# Changing a minibinder for a bacterial DUF3052 protein

The target is a bacterial DUF3052 domain-containing protein.

Target sequence: MTQTGYSGRPLSRKLGLKPGMTCWRAEMPEDIADLLNAQEPGQLVMASPTPMLDCAHVFVREKDVLSLHLADLRDLLAPDGMIWVSWPKKSSKMPTTVTEDVIRDICLPMGLVDVKVCAVDTVWSGLKLVIRKEKRAEQKEKLAVQASRSAGNQSGQSNGR

Starting binder: MIELSPEELRRARRNPVFSKLGPFAERVEEALRRGEPLRFTPRAREKFDFLLRYYEARRRAAQ

Modelled complex:
């Protein structure tokens, strides 16, 4: 009988999911979502992306779609947050314009860096992106300023700043 | 352990962020039904306060 001491870690642990993290998912297959929800029930799965996001996990096949996701998520990510990009493995035979090199070409100019590779399942690879360490203080400031400046189009508005 | 008071929870429920919380919204509703505070870690409290301010400002900008 296969025993629980098998060296494989739960997927939630491989992905670094922890209780209290705000998490948003794009196009995540339902079976993967069910697994992660069971393995880390303390995560706060958001209905839409929110600022100071701890984790985003996007499933993509096309580089243009990836580029749009990363541009939007980059502005929302917590300074110590992570973005997992999943794309089809070659063995899955699913057509894709996304490769590990494509992900780097898109993310590095945005101040993101790849730090970990992980197989999500037999179909999907995963690459973990984080904000470069030296850009994290800037990100924290941008999020704080953006919250106070959301009303900036209307001059003279007295807000609880 | 840090608590959000029922008053703070009522303010959160009226904030635009509430529609984005998913299952956590149910925890807020249950705490309010019982008249009890909701417990947070300091990190989660900081994030929650940030989100409240962010979405309130965004709502005002959209008017």
């Amino acid at each position: 009988m296969t025993q629980t001491g098998y060296s494989g870690r739960p997927l939630s642990r491989k992905l670094g999911l922890k209780p209290g993290m705000t998490c948003w998912r794009a196009e995540m297959p339902e079976d993967i979502a069910d697994l992660l929800n069971a393995q880390e029930p303390g995560q706060l799965v958001m209905a839409s992306p929110t600022p100071m996001l701890d984790c985003a996990h996007v499933f993509v096949r096309e580089k243009d779609v990836l580029s749009l996701h990363l541009a939007d998520l980059r502005d929302l990510l917590a300074p110590d947050g992570m973005i997992w990009v999943s794309w089809p493995k070659k063995s899955s035979k699913m057509p894709t314009t996304v490769t590990e090199d494509v992900i780097r070409d898109i993310c590095l100019p945005m101040g993101l860096v790849d730090v970990k590779v992980c197989a999500v399942d037999t179909v999907w690879s995963g690459l973990k992106l984080v904000i470069r360490k030296e850009k994290r203080a800037e990100q924290k400031e941008k999020l704080a300023v953006q919250a106070s400046r959301s009303a900036g189009n209307q001059s003279g508005q007295s807000n609880g700043r | 352990m840090i608590e959000l008071s029922p008053e703070e929870l009522r303010r959160a429920r009226r904030n635009p962020v509430f529609s984005k919380l998913g299952p956590f919204a149910e925890r807020v509703e249950e705490a309010l039904r019982r008249g009890e505070p909701l417990r947070f870690t300091p990190r989660a409290r900081e994030k929650f306060d940030f989100l409240l301010r962010y979405y309130e400002a965004r709502r005002r900008a959209a008017q």

All structures and binding effects here are computed estimates that would take experiments to confirm.

## Round 1: L21H and R43Q

Are L21H and R43Q deleterious to binding?

Prediction: Yes, deleterious, so the starting design remains the baseline.

The binder's loop residue L21 only grazes target V45 and M46, while R43, on helix 3, forms salt bridges with target D54 and D80. The variant has no reliable bound pose. Losing the positive charge beside two aspartates is a plausible cause, though the histidine may contribute.

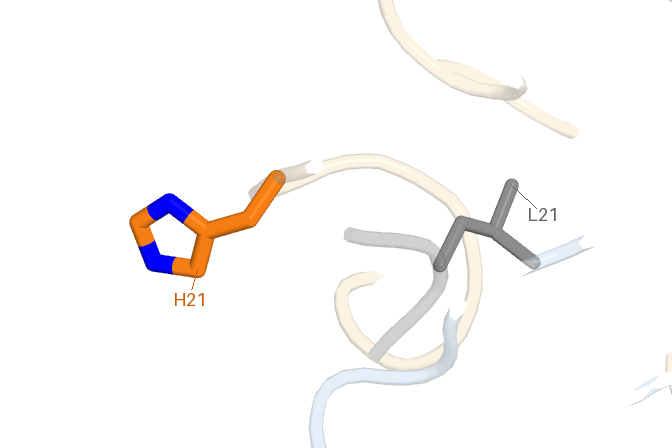
L21H, with the old binder overlaid on the new pose, the old side chain gray and the new orange; target residues, blue in close-ups, are too distant to draw. Each close-up shows one of several predicted models, with close polar atoms joined by dashes; the text goes by what most predictions agree on, which may be fewer bonds.

## Round 2: Y54R and R60Q

Suppose we swap in Y54R and R60Q. Is that an upgrade for binding?

Prediction: No, a downgrade.

On binder helix 3, Y54 rests against target P51 and A147, and R60 against target N159. After the changes, the binder cannot be placed with confidence. Proline and alanine offer a nonpolar surface that probably suits an aromatic ring better than a charged arginine.

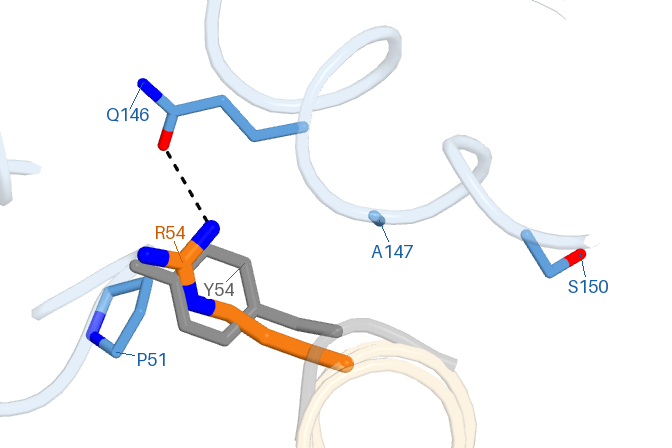
Y54R with target P51, Q146, A147 and S150.

## Round 3: E46P and A57R

Does the variant with E46P and A57R retain less affinity than the baseline?

Prediction: Yes, it retains less.

Binder E46 has no lasting target contact, and A57 just brushes target A147, S150 and A151. The variant's pose is uncertain. Proline could disrupt helix 3, where both changes sit, or arginine could be too bulky at position 57.

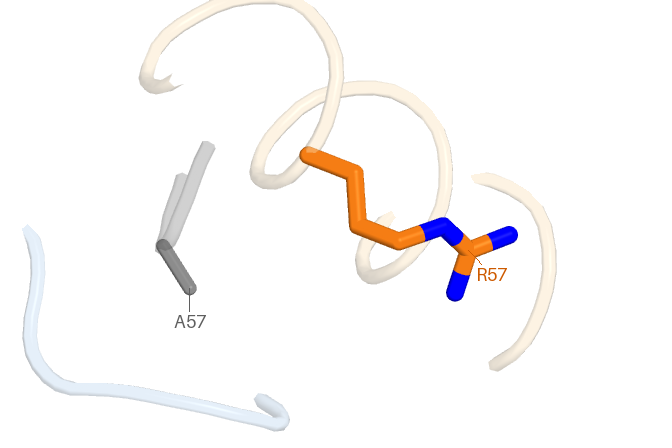
A57R, with the old binder overlaid on the new pose and no target residue near enough to draw.

## Round 4: R53Q

Will R53Q let the binder engage the target more strongly?

Prediction: No, about as strongly, and the change is not kept.

R53, on binder helix 3, lightly touches target A147, while glutamine makes no consistent contact. The arginine seems to contribute little.

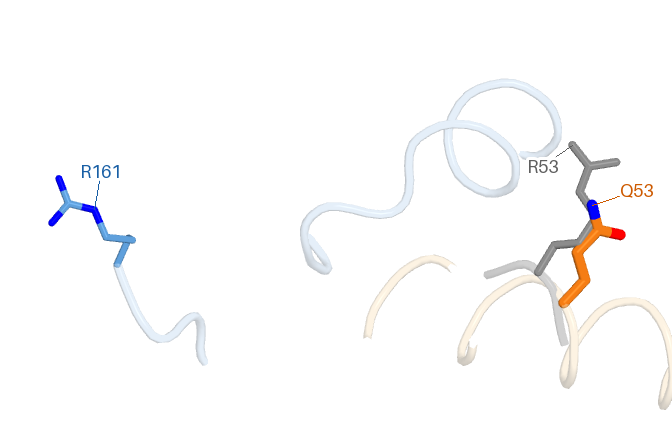
R53Q with target R161.

## Round 5: Y54A and A57Q

Would you expect Y54A and A57Q to destabilise the complex?

Prediction: Yes, the complex is likely destabilised.

Y54A removes the ring that lies against target P51 and A147, and A57Q puts a longer side chain near target A147. No dependable pose emerges. As in round 2, losing the tyrosine is a reasonable suspect, but it is not tested alone.

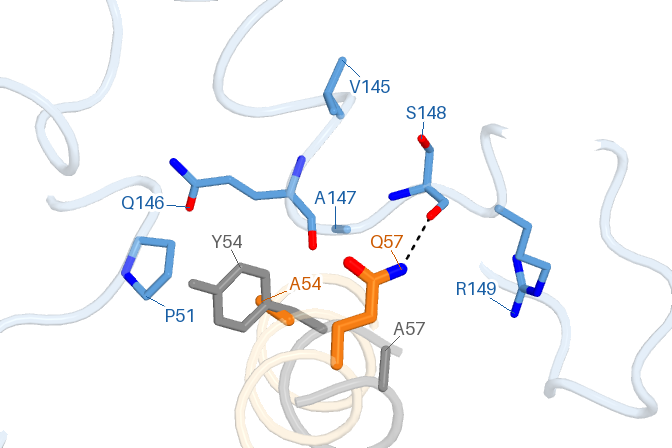
Y54A and A57Q, with the old binder overlaid on the new pose, near target P51 and V145 through R149.

## Round 6: R43N and K47E

Up, down or flat: how do R43N and K47E affect binding?

Prediction: Down, by a lot.

In the baseline, binder R43 pairs with target D54 and D80. K47, a helical turn away, also pairs with target D54, leans on T22 and hydrogen-bonds to the M52 backbone. The variant has no trustworthy pose. Removing one positive charge and reversing another probably turns attraction to this acidic patch into repulsion.

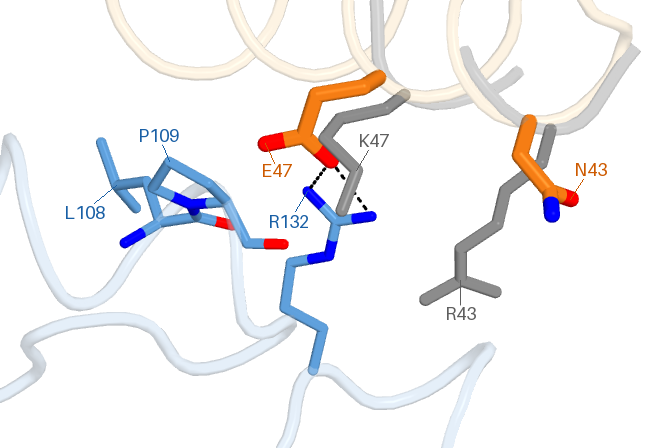
R43N and K47E, with the old binder overlaid on the new pose, near target L108, P109 and R132.

## Round 7: L51Q

Is L51Q deleterious to binding?

Prediction: No, it is neutral, and the baseline keeps leucine.

On binder helix 3, L51 sits against target P51, whereas glutamine hydrogen-bonds to target T50. The pose shifts: binder P23 meets target L44 and M46, and binder F24 reaches target T22. Meanwhile, binder K20 lets go of target A47 and T50, and binder Y54 leaves target A147. Gains and losses appear to cancel.

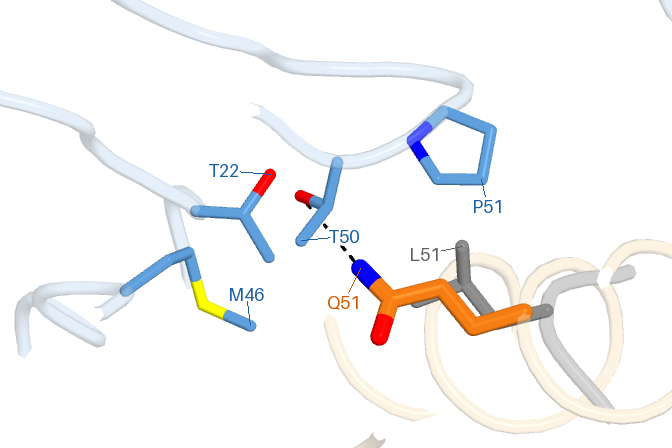
L51Q with target T22, M46, T50 and P51.

## Round 8: R53W and Y54Q

Would swapping in R53W and Y54Q be an upgrade for binding?

Prediction: No, a downgrade.

The binder gains a ring at position 53, which only skims target A147, and loses the one covering target P51 and A147. Its new placement is unreliable. A neighbouring tryptophan apparently cannot stand in for Y54.

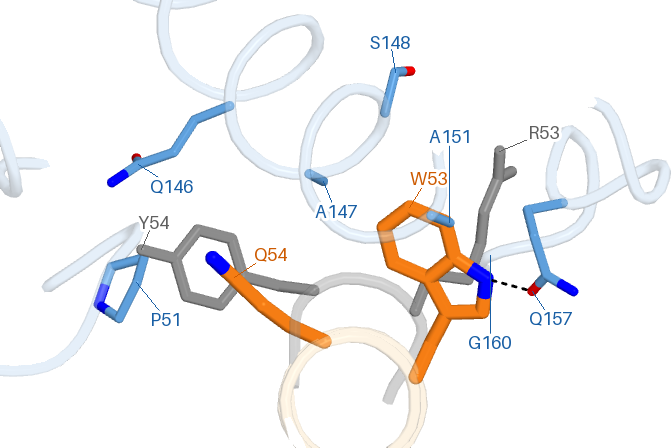
R53W and Y54Q with target residues including P51, Q146, A147 and S148.

## Round 9: P23A and A57N

Does the variant with P23A and A57N retain less affinity than the baseline?

Prediction: No, it holds far more, and becomes the new baseline.

On binder helix 2, P23 only grazes target V45, but A23 settles against target L44. On helix 3, N57 replaces alanine's glancing contacts with hydrogen bonds to the backbone of target A147 and S148.

Elsewhere, binder F24 gains target T22, and binder R27 lies against target L44 while hydrogen-bonding to the Q43 backbone. Binder K20 and Y55 lose target T50, and K20 also loses its backbone bond to target A47.

Removing proline may help helix 2 seat itself, and asparagine's short amide seems well sized to reach the target backbone. Because the changes arrive together, neither can take sole credit.

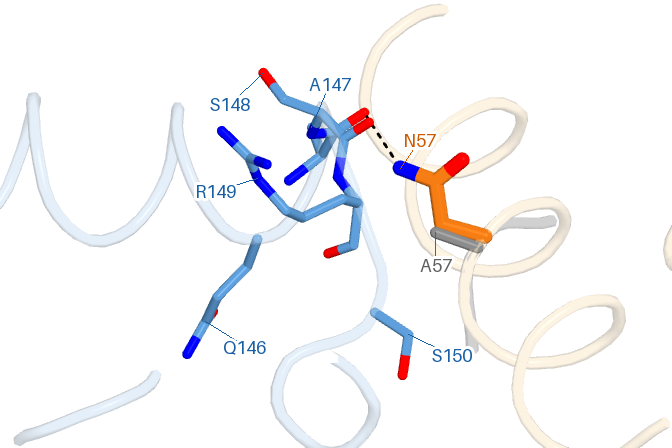
A57N with target Q146 through S150.

## Round 10: R45K and R53A

Will R45K and R53A let the binder engage the target more strongly?

Prediction: Yes, more strongly. Both join the baseline.

Position 45, on binder helix 3, makes no persistent target contact with either side chain. At position 53, arginine by now rests against target A147, and alanine does the same. These contacts do not explain the gain.

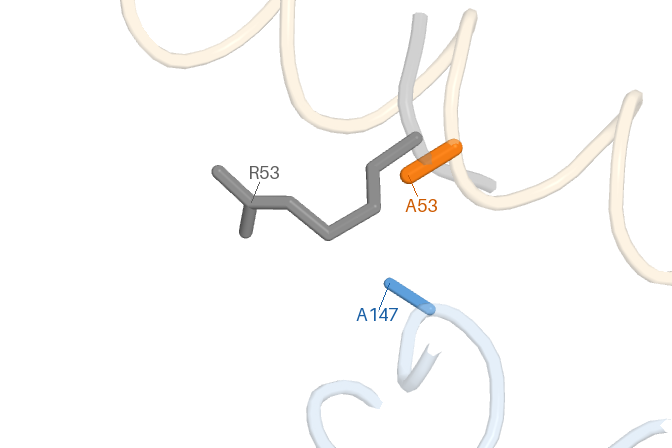
R53A with target A147.

## Round 11: R27M and A53E

Would you expect R27M and A53E to destabilise the complex?

Prediction: Yes, it is likely destabilised, and severely.

In this baseline, binder R27 hydrogen-bonds to the backbone of target P41 and Q43 and lies along L44, while binder A53 meets target A147. The variant yields no convincing pose. Methionine's side chain cannot donate those bonds, and glutamate brings charge to a nonpolar contact, so both may hurt.

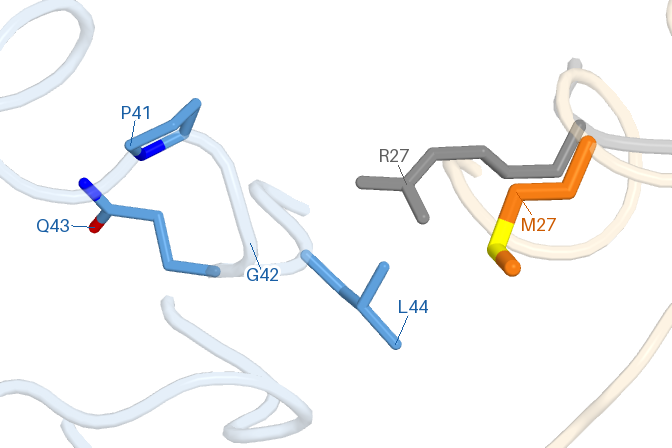
R27M with target P41, G42, Q43 and L44.

## Round 12: R27V and N57F

Up, down or flat: where do R27V and N57F take binding?

Prediction: Sharply down.

Both original binder residues hydrogen-bond to the target backbone, R27 at P41 and Q43, and N57 at Q146, A147 and S148. The variant's pose is unresolved, but neither hydrophobic side chain can make such bonds, so the binder probably loses two anchors at once.

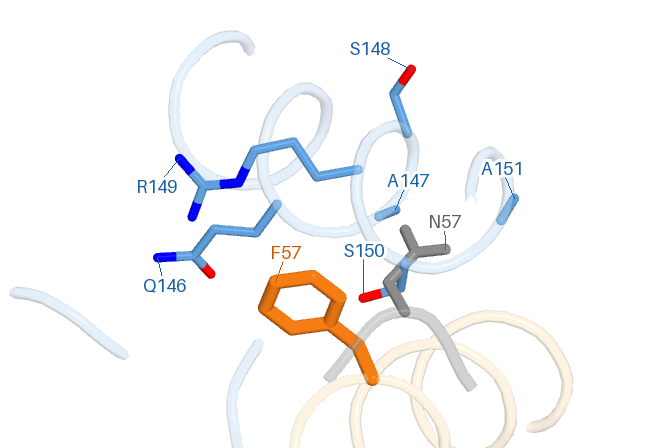
N57F with target Q146 through A151.

## Round 13: R27M

Is R27M alone deleterious to binding?

Prediction: Yes, deleterious.

Methionine preserves the contact with target L44 but gives up the hydrogen bonds to P41 and Q43. Binder A44 also loses target G20. This suggests that arginine's polar tip matters beyond the packing of its stem. The drop is smaller than in round 11, implying that A53E carries its own cost there.

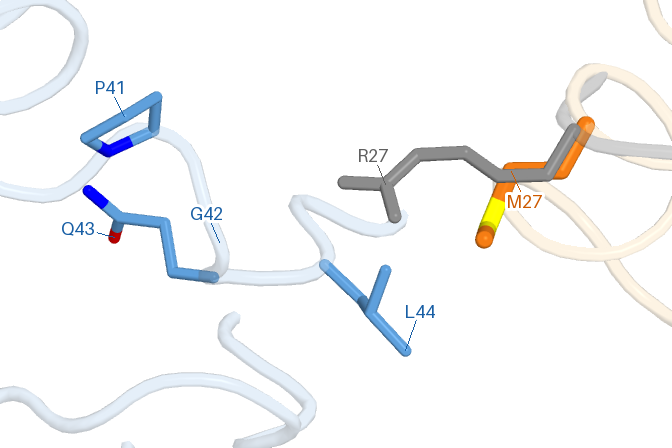
R27M beside target P41 through L44.

## Round 14: K47R

Suppose we swap in K47R. Is that an upgrade for binding?

Prediction: Yes, an upgrade, and it enters the baseline.

Arginine keeps lysine's packing against target T22 and M52, its hydrogen bond to the M52 backbone and its salt bridge with D54. It adds a salt bridge with target D80, plausibly because its broad guanidinium group can span both aspartates. That seems to outweigh the loss of binder N57's bond to target A147.

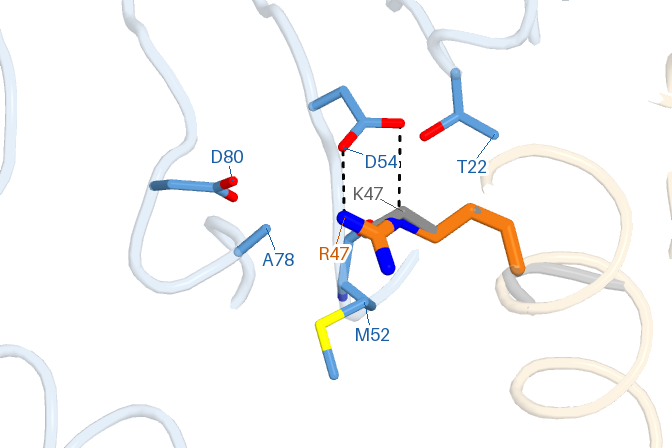
K47R with target T22, M52, D54, A78 and D80.

## Round 15: R27I and L51Y

Does the variant with R27I and L51Y retain less affinity than the baseline?

Prediction: Yes, much less.

Where leucine meets only target P51, tyrosine also reaches T22, M46 and T50, and hydrogen-bonds to T50 and the backbone of P51 and M52. Isoleucine keeps target L44 but loses arginine's backbone bonds, and binder T41 loses target P19. Losing R27 may outweigh the tyrosine's new contacts, or the larger ring may itself be costly.

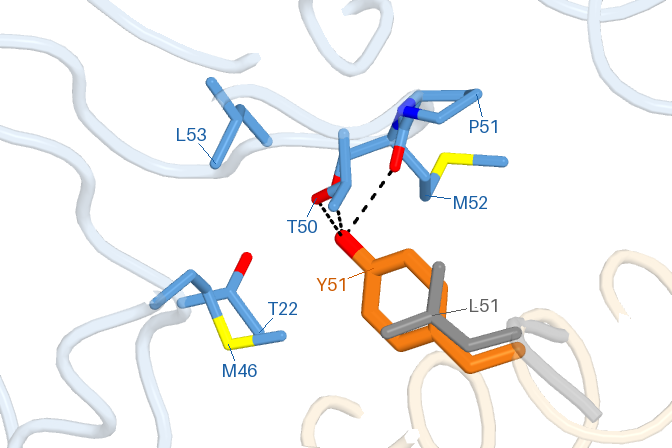
L51Y with target T22, M46 and T50 through L53.

## Round 16: A53W and R60Q

Will A53W and R60Q let the binder engage the target more strongly?

Prediction: No, less strongly.

Tryptophan adds target A144 to alanine's contact with A147. R60Q removes a positive charge near target R149 and leaves no stable contact. Binder Y54 and R58 gain target A147, but binder F50 loses it, and binder N57 loses its bonds to target Q146 and S148. The bulky ring may be displacing more useful interactions, though its effect is not isolated.

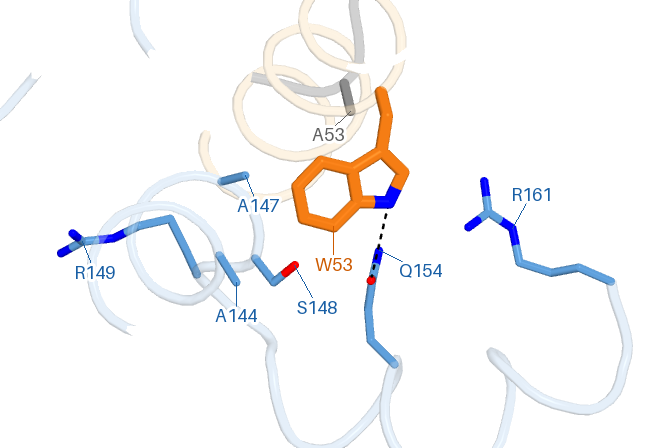
A53W with target residues including A144, A147, S148 and R149.

## The resulting design

The best design comes from round 14 and carries P23A, R45K, K47R, R53A and A57N. It is predicted to bind far better than the start, with a confidently modelled interface.

Final binder: MIELSPEELRRARRNPVFSKLGAFAERVEEALRRGEPLRFTPRAKERFDFLLAYYENRRRAAQ

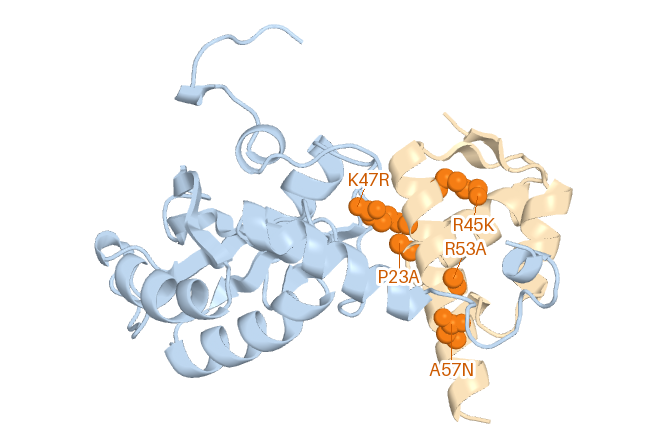
The final complex, with the target pale blue, the binder pale orange and side chains that differ from the start as orange spheres.

## What this target wants

The predictions favor positive charge facing target D54 and D80, supplied by binder R43 and R47, with arginine preferred over lysine at 47. They also favor side chains that hydrogen-bond to the target backbone: binder R27 for target P41 and Q43, and binder N57 for target Q146 and S148.

Nonpolar packing completes the modelled interface. Binder A23 and F24 cover target L44, binder F50, L51 and Y54 gather around target P51, and a small alanine at binder position 53 suffices against target A147. Glutamine appears tolerated at binder positions 51 and 53, at least in the starting design.

The predictions argue against stripping the binder's positive charge at 43 and 47, or making 27 hydrophobic. On the evidence of paired changes, they also discourage replacing Y54, putting proline at 46, placing glutamate or tryptophan at 53, or going larger than asparagine at 57. Extra packing is predicted to be a poor trade when hydrogen bonds from R27 or N57 are lost along the way.